# Refining a nanobody against RraB

The target was ribonuclease E inhibitor RraB: MIELSQLEEMFESIRAAGRWNMTEPMLWGYFFTDPSAEKLRAIVSPLEQAGYRFVDLFEADSDDDSDPYFFLHVEREEVHSVQSLHDRNVQLEAFADQNDIATYDGMDVGPVLGRQ

The starting nanobody, numbered sequentially rather than by an antibody scheme, was: EVQLLESGGGEVQPGGSLRLSCAASGFTLSKYSMSWYRQAPGKQREWVSTILSDGDTFYAESVKGRFTISRDNAKNTLYLQMSSLRAEDTAVYYCATRLSSGPRFSLGKIPLYWGQGTLVTVKP

Here is the predicted structure of the unmutated complex.
């Protein structure tokens, strides 16, 4: 659960660095985790239908003898404000719950690559 | 095999300084965004600072101006220089990464790879 205040801090840090213009589309990544790669694979098509692009499904590297778990990485080129990102996180947490996915883990952001 | 090993923690007086190190093996540290997190007793783990693959740095408001994240690419080592330490900085400090390529700022609950942590205690 990422709090609204954490998002506010994130956006202010990005603004203060001055390298990215958050009012333009950025490449946003979204991550889900589950012990079952098959459950993660099953939500790829619904996510693609909702406008996300599949990037990768990969096993987490574990330092101990715990059971393996997997990450699903999807992405979308879009503009977010603090509030719209918060609303998206709430929606994706609910989506994970509805599909019996263990965790909606969070997101990342960076420049849109290949944009000219 | 990806490994992260923190060191440099210890006991320090208020206003003091420490430098934490995180030795990375199994990957080239400078190709990925790297972060420091901390966890105080009885609290959830919180983000402290991130350095992106392109060298840009970001800081939590609570540490801005007091902490500096950096790296030494030849040694494949991440650093956190802490100064003006306060009692509320007492925590176990972890380096972490998602191995996200490109200059990506991440805000997630569970990075993929963590170190074992190093304890920083600021005396009352």
């Amino acid at each position: 659960m990422i709090e609204l205040s954490q998002l506010e801090e994130m956006f202010e840090s990005i603004r203060a660095a001055g390298r990215w213009n958050m009012t333009e589309p950025m490449l946003w990544g979204y991550f889900f985790t589950d012990p079952s790669a098959e459950k993660l694979r099953a939500i790829v098509s619904p996510l693609e239908q909702a406008g996300y692009r599949f990037v990768d499904l990969f096993e987490a590297d574990s330092d101990d003898d715990s059971d393996p778990y997997f990450f699903l990485h999807v992405e979308r080129e879009e503009v977010h404000s603090v509030q719209s990102l918060h609303d998206r996180n709430v929606q994706l947490e609910a989506f994970a719950d509805q599909n019996d996915i263990a965790t909606y883990d969070g997101m990342d952001v960076g420049p849109v690559l290949g944009r000219q | 095999e990806v490994q992260l090993l923190e060191s440099g923690g210890g006991e320090v007086q208020p206003g003091g300084s420490l430098r934490l190190s995180c030795a990375a093996s199994g990957f080239t540290l400078s190709k990925y965004s790297m972060s420091w997190y901390r966890q105080a007793p009885g609290k959830q783990r919180e983000w402290v600072s991130t350095i992106l693959s392109d060298g840009d740095t970001f800081y939590a408001e609570s540490v801005k101006g007091r902490f500096t994240i950096s790296r030494d690419n030849a040694k494949n080592t991440l650093y956190l220089q802490m100064s003006s330490l306060r009692a509320e900085d007492t925590a176990v400090y972890y380096c972490a990464t998602r191995l996200s390529s490109g200059p990506r700022f991440s805000l997630g609950k569970i990075p993929l790879y963590w170190g074992q942590g190093t304890l920083v205690t600021v005396k009352p």

All structures and binding outcomes here were computer predictions, judged by how a model scored the interface, and none was measured.

## CDR2 and CDR3

The first step paired D56->P in CDR2 with F105->R in CDR3. D56 had formed a salt bridge with target R19, while F105 lay against target M10, I14 and W20 and shared a backbone hydrogen bond with V109. Predicted binding was weaker, so the starting design remained the incumbent. No reliable pose emerged. Putting a charge in a hydrophobic patch may have hurt, but the proline could also have contributed.

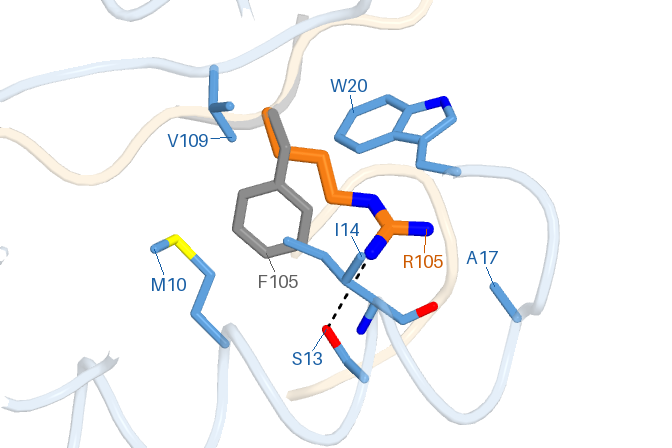
F105->R beside target M10, I14 and W20, with the old side chain gray, the new one orange and target residues blue. In every panel, a dashed line is a polar contact in that particular model; some don't hold up in repeat predictions, and the text doesn't count them.

Next came L112->F, at a CDR3 leucine that touched the target's F58. The score was essentially unchanged, and the incumbent stayed. The phenylalanine reached target F31, F58 and F71 and made a backbone hydrogen bond with D61, but these extra contacts brought no evident benefit.

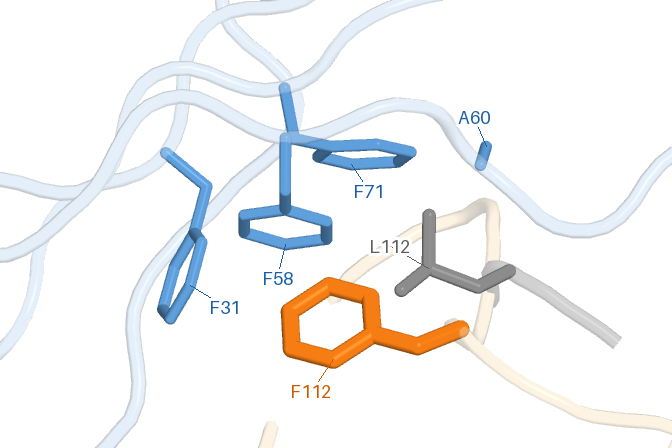
L112->F among target F31, F58, A60 and F71.

F105->V then changed only the residue resting on target M10, I14 and W20. This variant was inferior by the score and could not be placed with confidence. Valine, though hydrophobic, probably covered too little of the patch.

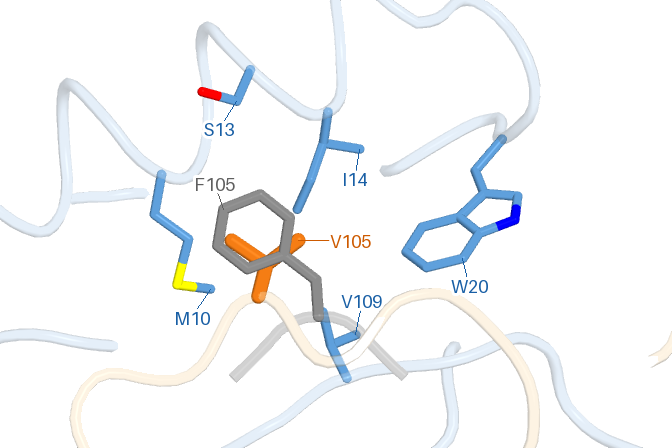
F105->V with target M10, I14, W20 and V109.

The fourth step, D56->Q, put a neutral amide in place of the acid paired with target R19. Predicted binding became much stronger, and the variant became the incumbent. Q56 still touched R19 without the salt bridge, and elsewhere binder R98 gained contact with target F71. These changes did not readily explain so large a gain.

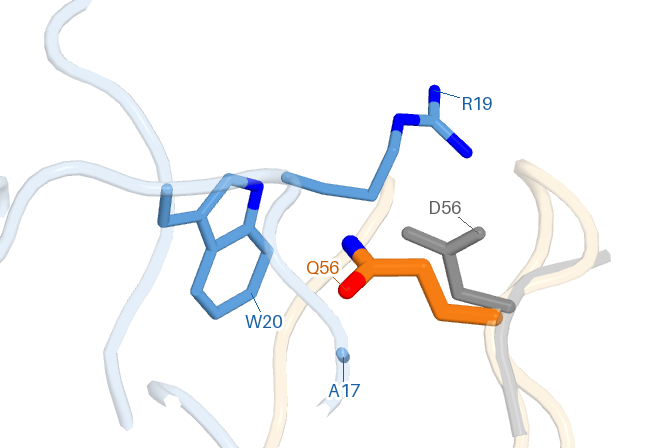
D56->Q near target A17, R19 and W20.

## Around the target's S13 helix and R19 loop

F58->P replaced the binder's CDR2 ring that lay on target S13 and I14. It proved inferior to the incumbent by the score. Proline only grazed S13, and binder R98 lost target F71, although some contacts appeared elsewhere. The small ring probably could not reach across the helix surface.

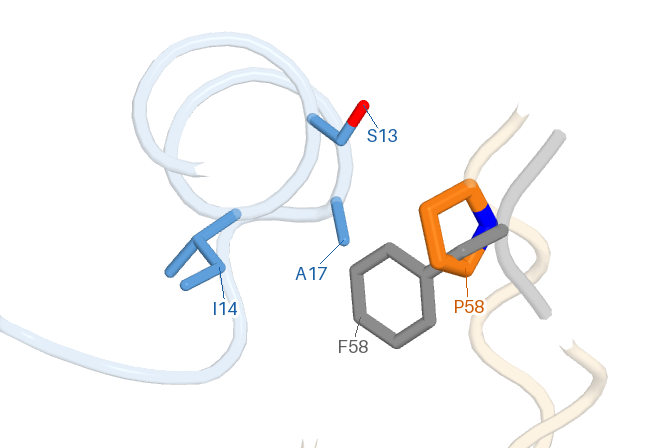
Binder F58->P facing target S13, I14 and A17.

The sixth step combined F105->W with I110->R. In the incumbent, F105 contacted target M10, W20 and V109, and the backbone of I110 hydrogen-bonded to target D105. The pair weakened predicted binding. Tryptophan kept M10 and the V109 bond but traded W20 for S13 and I14. R110 made only glancing contacts, and binder R98 lost its salt bridge to D105. Either replacement could have been responsible.

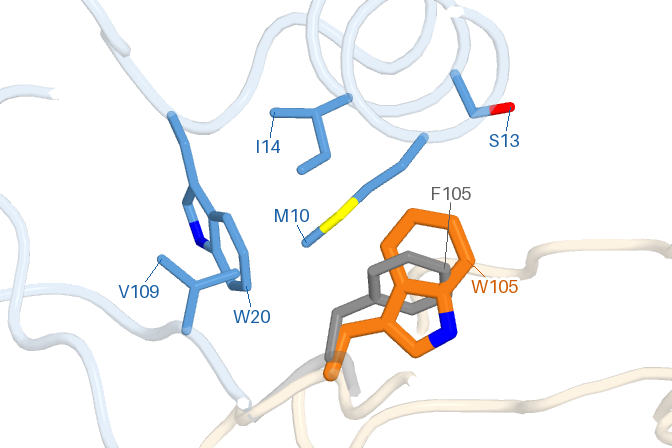
F105->W with target M10, S13, I14 and W20.

D54->S and Q56->Y altered two neighbours of target R19: D54 formed a salt bridge with it, and Q56 rested against it. Predicted binding was far weaker, with no dependable pose. Removing the remaining acid of these two positions may have mattered, as may the bulk of tyrosine.

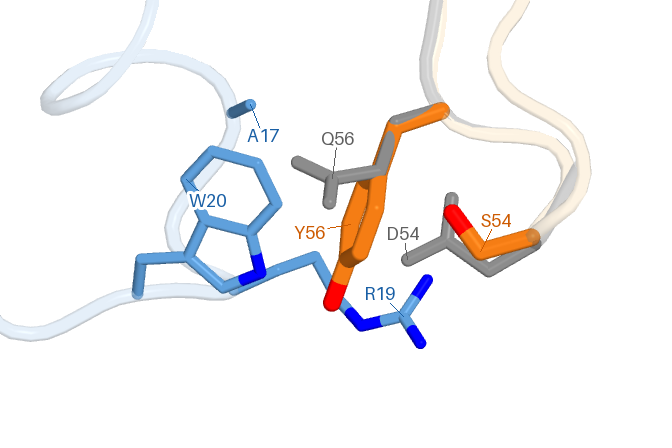
Q56->Y and D54->S near target R19 and W20, with the variant laid onto the earlier design's pose.

F105->M came together with L112->V. F105 had been lying on target M10 and W20, and L112 on target F58, A60 and F71. By the score, the result was far inferior, and the model settled on no confident arrangement. Reshaping two hydrophobic contacts at once plausibly left CDR3 poorly anchored.

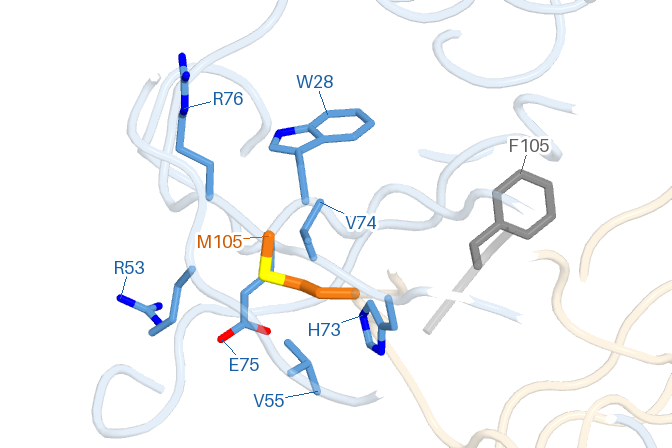
F105->M with target W28, H73 and E75, the variant overlaid on the earlier design's pose.

The ninth step joined F58->Y to K109->R. Binder F58 touched target S13 and I14, while K109 touched target F31 and G106 and paired with D108. Predicted binding came out weaker. Tyrosine kept the helix contacts and added A17, but R109 turned to target M1, with a backbone hydrogen bond to D105 and no salt bridge. Binder R98 also lost target F71. The missing charge pair may have contributed, though neither replacement was isolated.

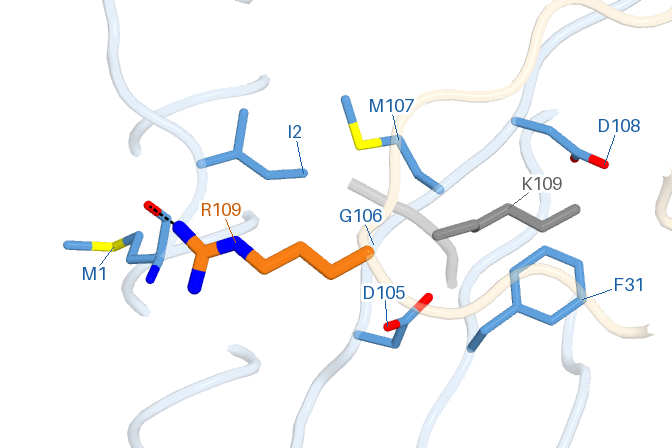
K109->R with target M1, F31, D105 and D108.

F58->I and Y113->F followed, changing the binder's ring on target S13 and I14 and its tyrosine against target D61. The variant was much inferior by the score and yielded no trustworthy pose. Branched isoleucine may have fitted the helix less well than a flat ring, but the lost tyrosine hydroxyl could also have counted.

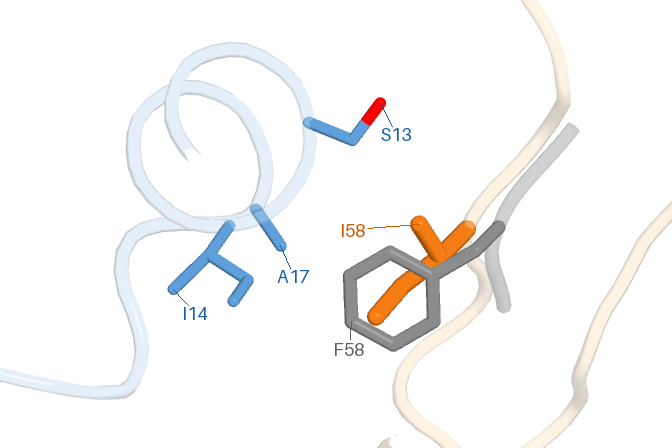
Binder F58->I beside target S13, I14 and A17.

## CDR3 along the target's D105–G110 strand

The eleventh step made R104->Q and F105->W. R104 had a salt bridge to target D108, a hydrogen bond to the L27 backbone and contacts with V109 and G110. Next to it, F105 sat on target M10 and W20. Predicted binding weakened sharply, and the pose was uncertain. Glutamine lacked arginine's charge and reach, a likely cost, although the tryptophan may have shared the blame.

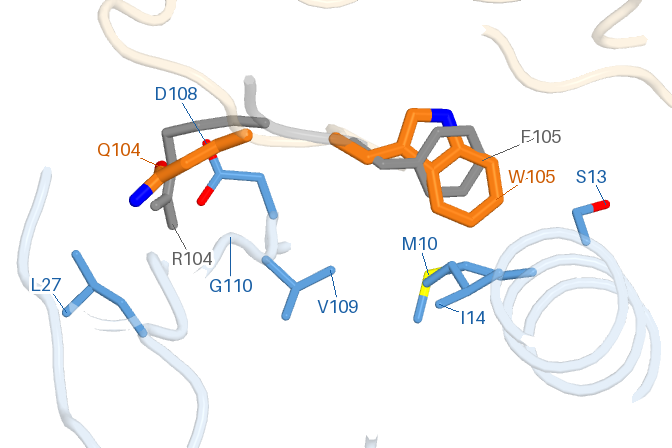
R104->Q and F105->W with target M10, I14, L27 and D108.

S100->E was then combined with K109->R. S100 had no steady partner, whereas K109 touched target F31 and G106 and bridged to D108. Predicted binding was stronger, and both replacements entered the incumbent. R109 kept F31 and G106, added M107 and moved its salt bridge to target D105. E100 touched F31, despite lying near the like-charged D108. The hydrogen bond to the target's M107 backbone passed from binder L107 to S106, and binder Y113 gained one to the backbone of target D61. The loop may have settled into a better fit, but the credit belonged to the pair.

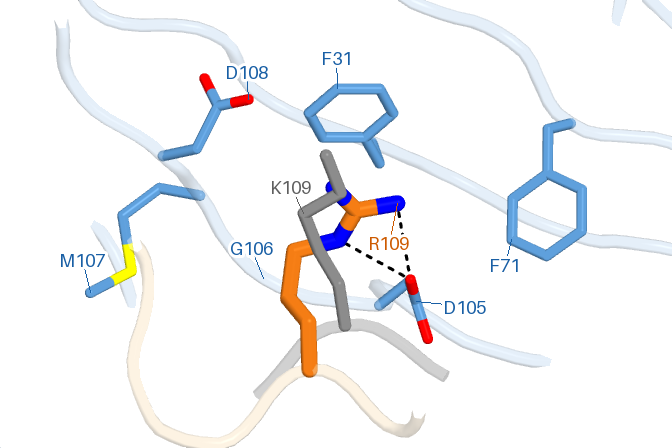
K109->R among target F31, D105, M107 and D108.

R104->K exchanged one positive side chain for another at the contact with target L27 and D108. The score rated it far inferior to the new incumbent. The nanobody adopted a different pose, in which K104 made just a backbone hydrogen bond to target D105. Charge alone was apparently insufficient: arginine's broad guanidinium group can engage an acid and a backbone carbonyl together.

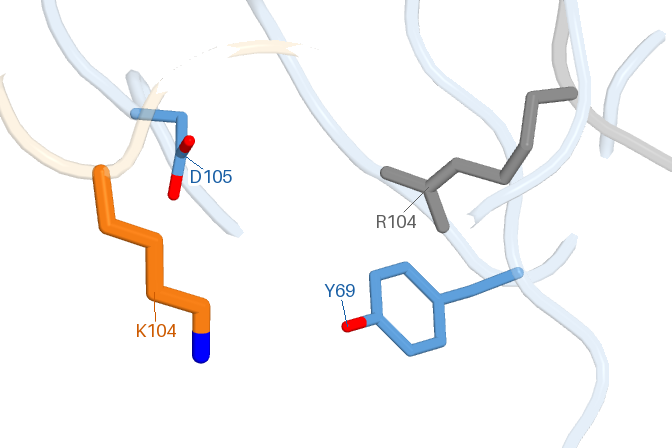
R104->K near target Y69 and D105, with the old binder laid onto the new pose.

## Across the helix and strand

F58->S put a small polar residue where the binder's ring covered target S13, I14 and A17. Much weaker predicted binding resulted. Serine scarcely reached S13, the pose shifted, and binder L52, Q56 and P103 lost target W20, R19 and P111, respectively. Together with the proline result, this suggested that the ring helped seat the surrounding interface.

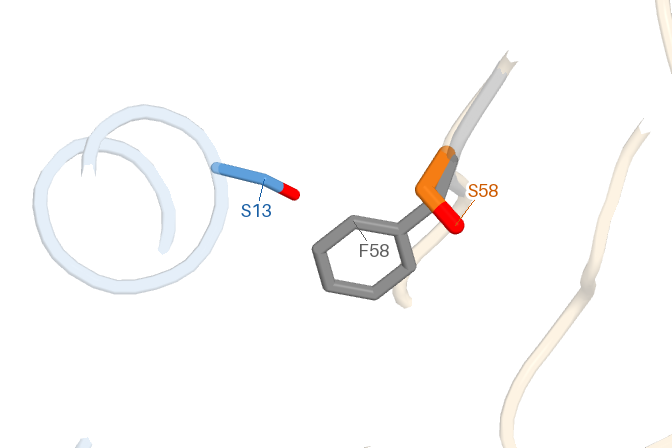
Binder F58->S by target S13, with the old binder superimposed on the new pose.

The fifteenth step paired F105->M with L107->N. F105 had contacted target M10, I14 and W20, and L107 target E9 and M10. This design was far inferior by the score. In its different pose, the methionine met target I2, Q6, M10 and M107, the asparagine met I14, and the backbone bond to target V109 was gone. Losing a ring and adding polarity probably loosened the hydrophobic cluster.

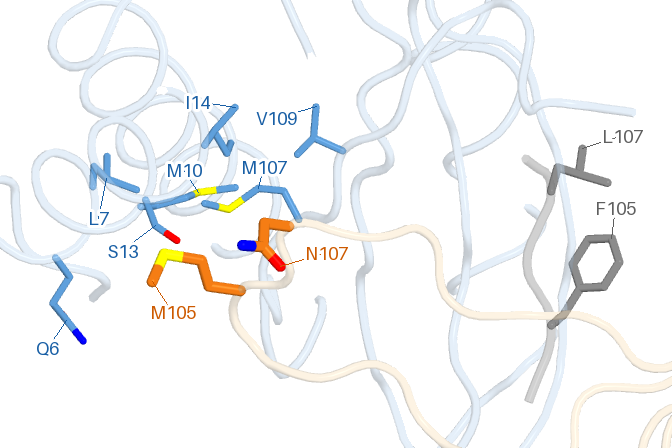
F105->M and L107->N with target Q6, M10 and I14, the old binder laid onto the new pose.

S106->R enlarged a serine that hydrogen-bonded to the target's M107 backbone and touched D108. Predicted binding was much weaker. Arginine formed a salt bridge with target D105, but the M107 bond disappeared and binder R98 lost its own bridge to D105. The pose shifted, bringing binder E61 near the like-charged target E9. The new charge pair seemingly displaced more useful interactions.

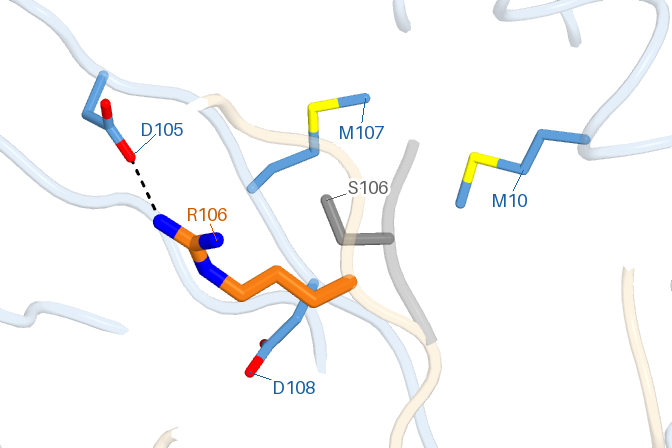
S106->R with target D105, M107 and D108.

Q56->D and Y59->F were made together in CDR2. Q56 had rested on target R19, while Y59 only brushed target E9 and S13. The pair was superior by the score and was kept. D56 regained the R19 salt bridge and hydrogen-bonded to target W20, and the F59 backbone bonded to S13. Binder W47 gained target E9 and S13, and binder F58 gained W20, although R104 lost target V109 and G110. Since glutamine had earlier outscored aspartate, either Y59->F supplied the gain or the preference at position 56 depended on its surroundings.

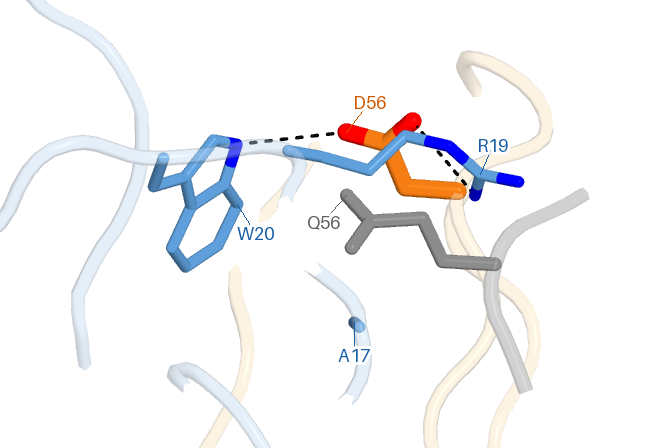
Q56->D near target A17, R19 and W20.

## The whole interface

The best design carried Y59->F, S100->E and K109->R, with position 56 back at aspartate. Its predicted binding was far stronger than that of the start, and its interface was modelled with confidence.

Its sequence was: EVQLLESGGGEVQPGGSLRLSCAASGFTLSKYSMSWYRQAPGKQREWVSTILSDGDTFFAESVKGRFTISRDNAKNTLYLQMSSLRAEDTAVYYCATRLESGPRFSLGRIPLYWGQGTLVTVKP

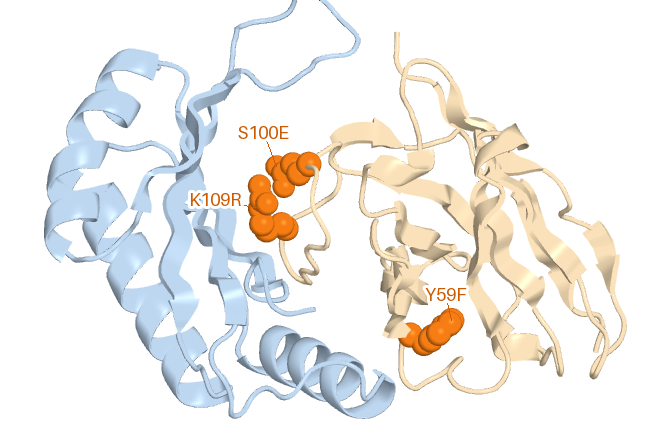
The final complex, with the target pale blue, the binder pale orange and side chains that differ from the start as orange spheres.

The predictions favored phenylalanines at binder positions 58 and 105, covering the hydrophobic surface around target I14 and W20, with binder L107 alongside on target M10. Along the strand, they favored arginine at 104 for target L27 and D108, and a small serine at 106 for the M107 backbone. Binder E100 with R109, and D56 with F59, were supported only as pairs. Position 56 accommodated glutamine or aspartate beside target R19, and position 112 leucine or phenylalanine.

The predictions argued against shrinking either anchoring phenylalanine, substituting lysine at 104 or crowding position 106 with arginine. They also gave no consistent reward for extra contacts or salt bridges, and every replacement that visibly moved the pose scored much worse.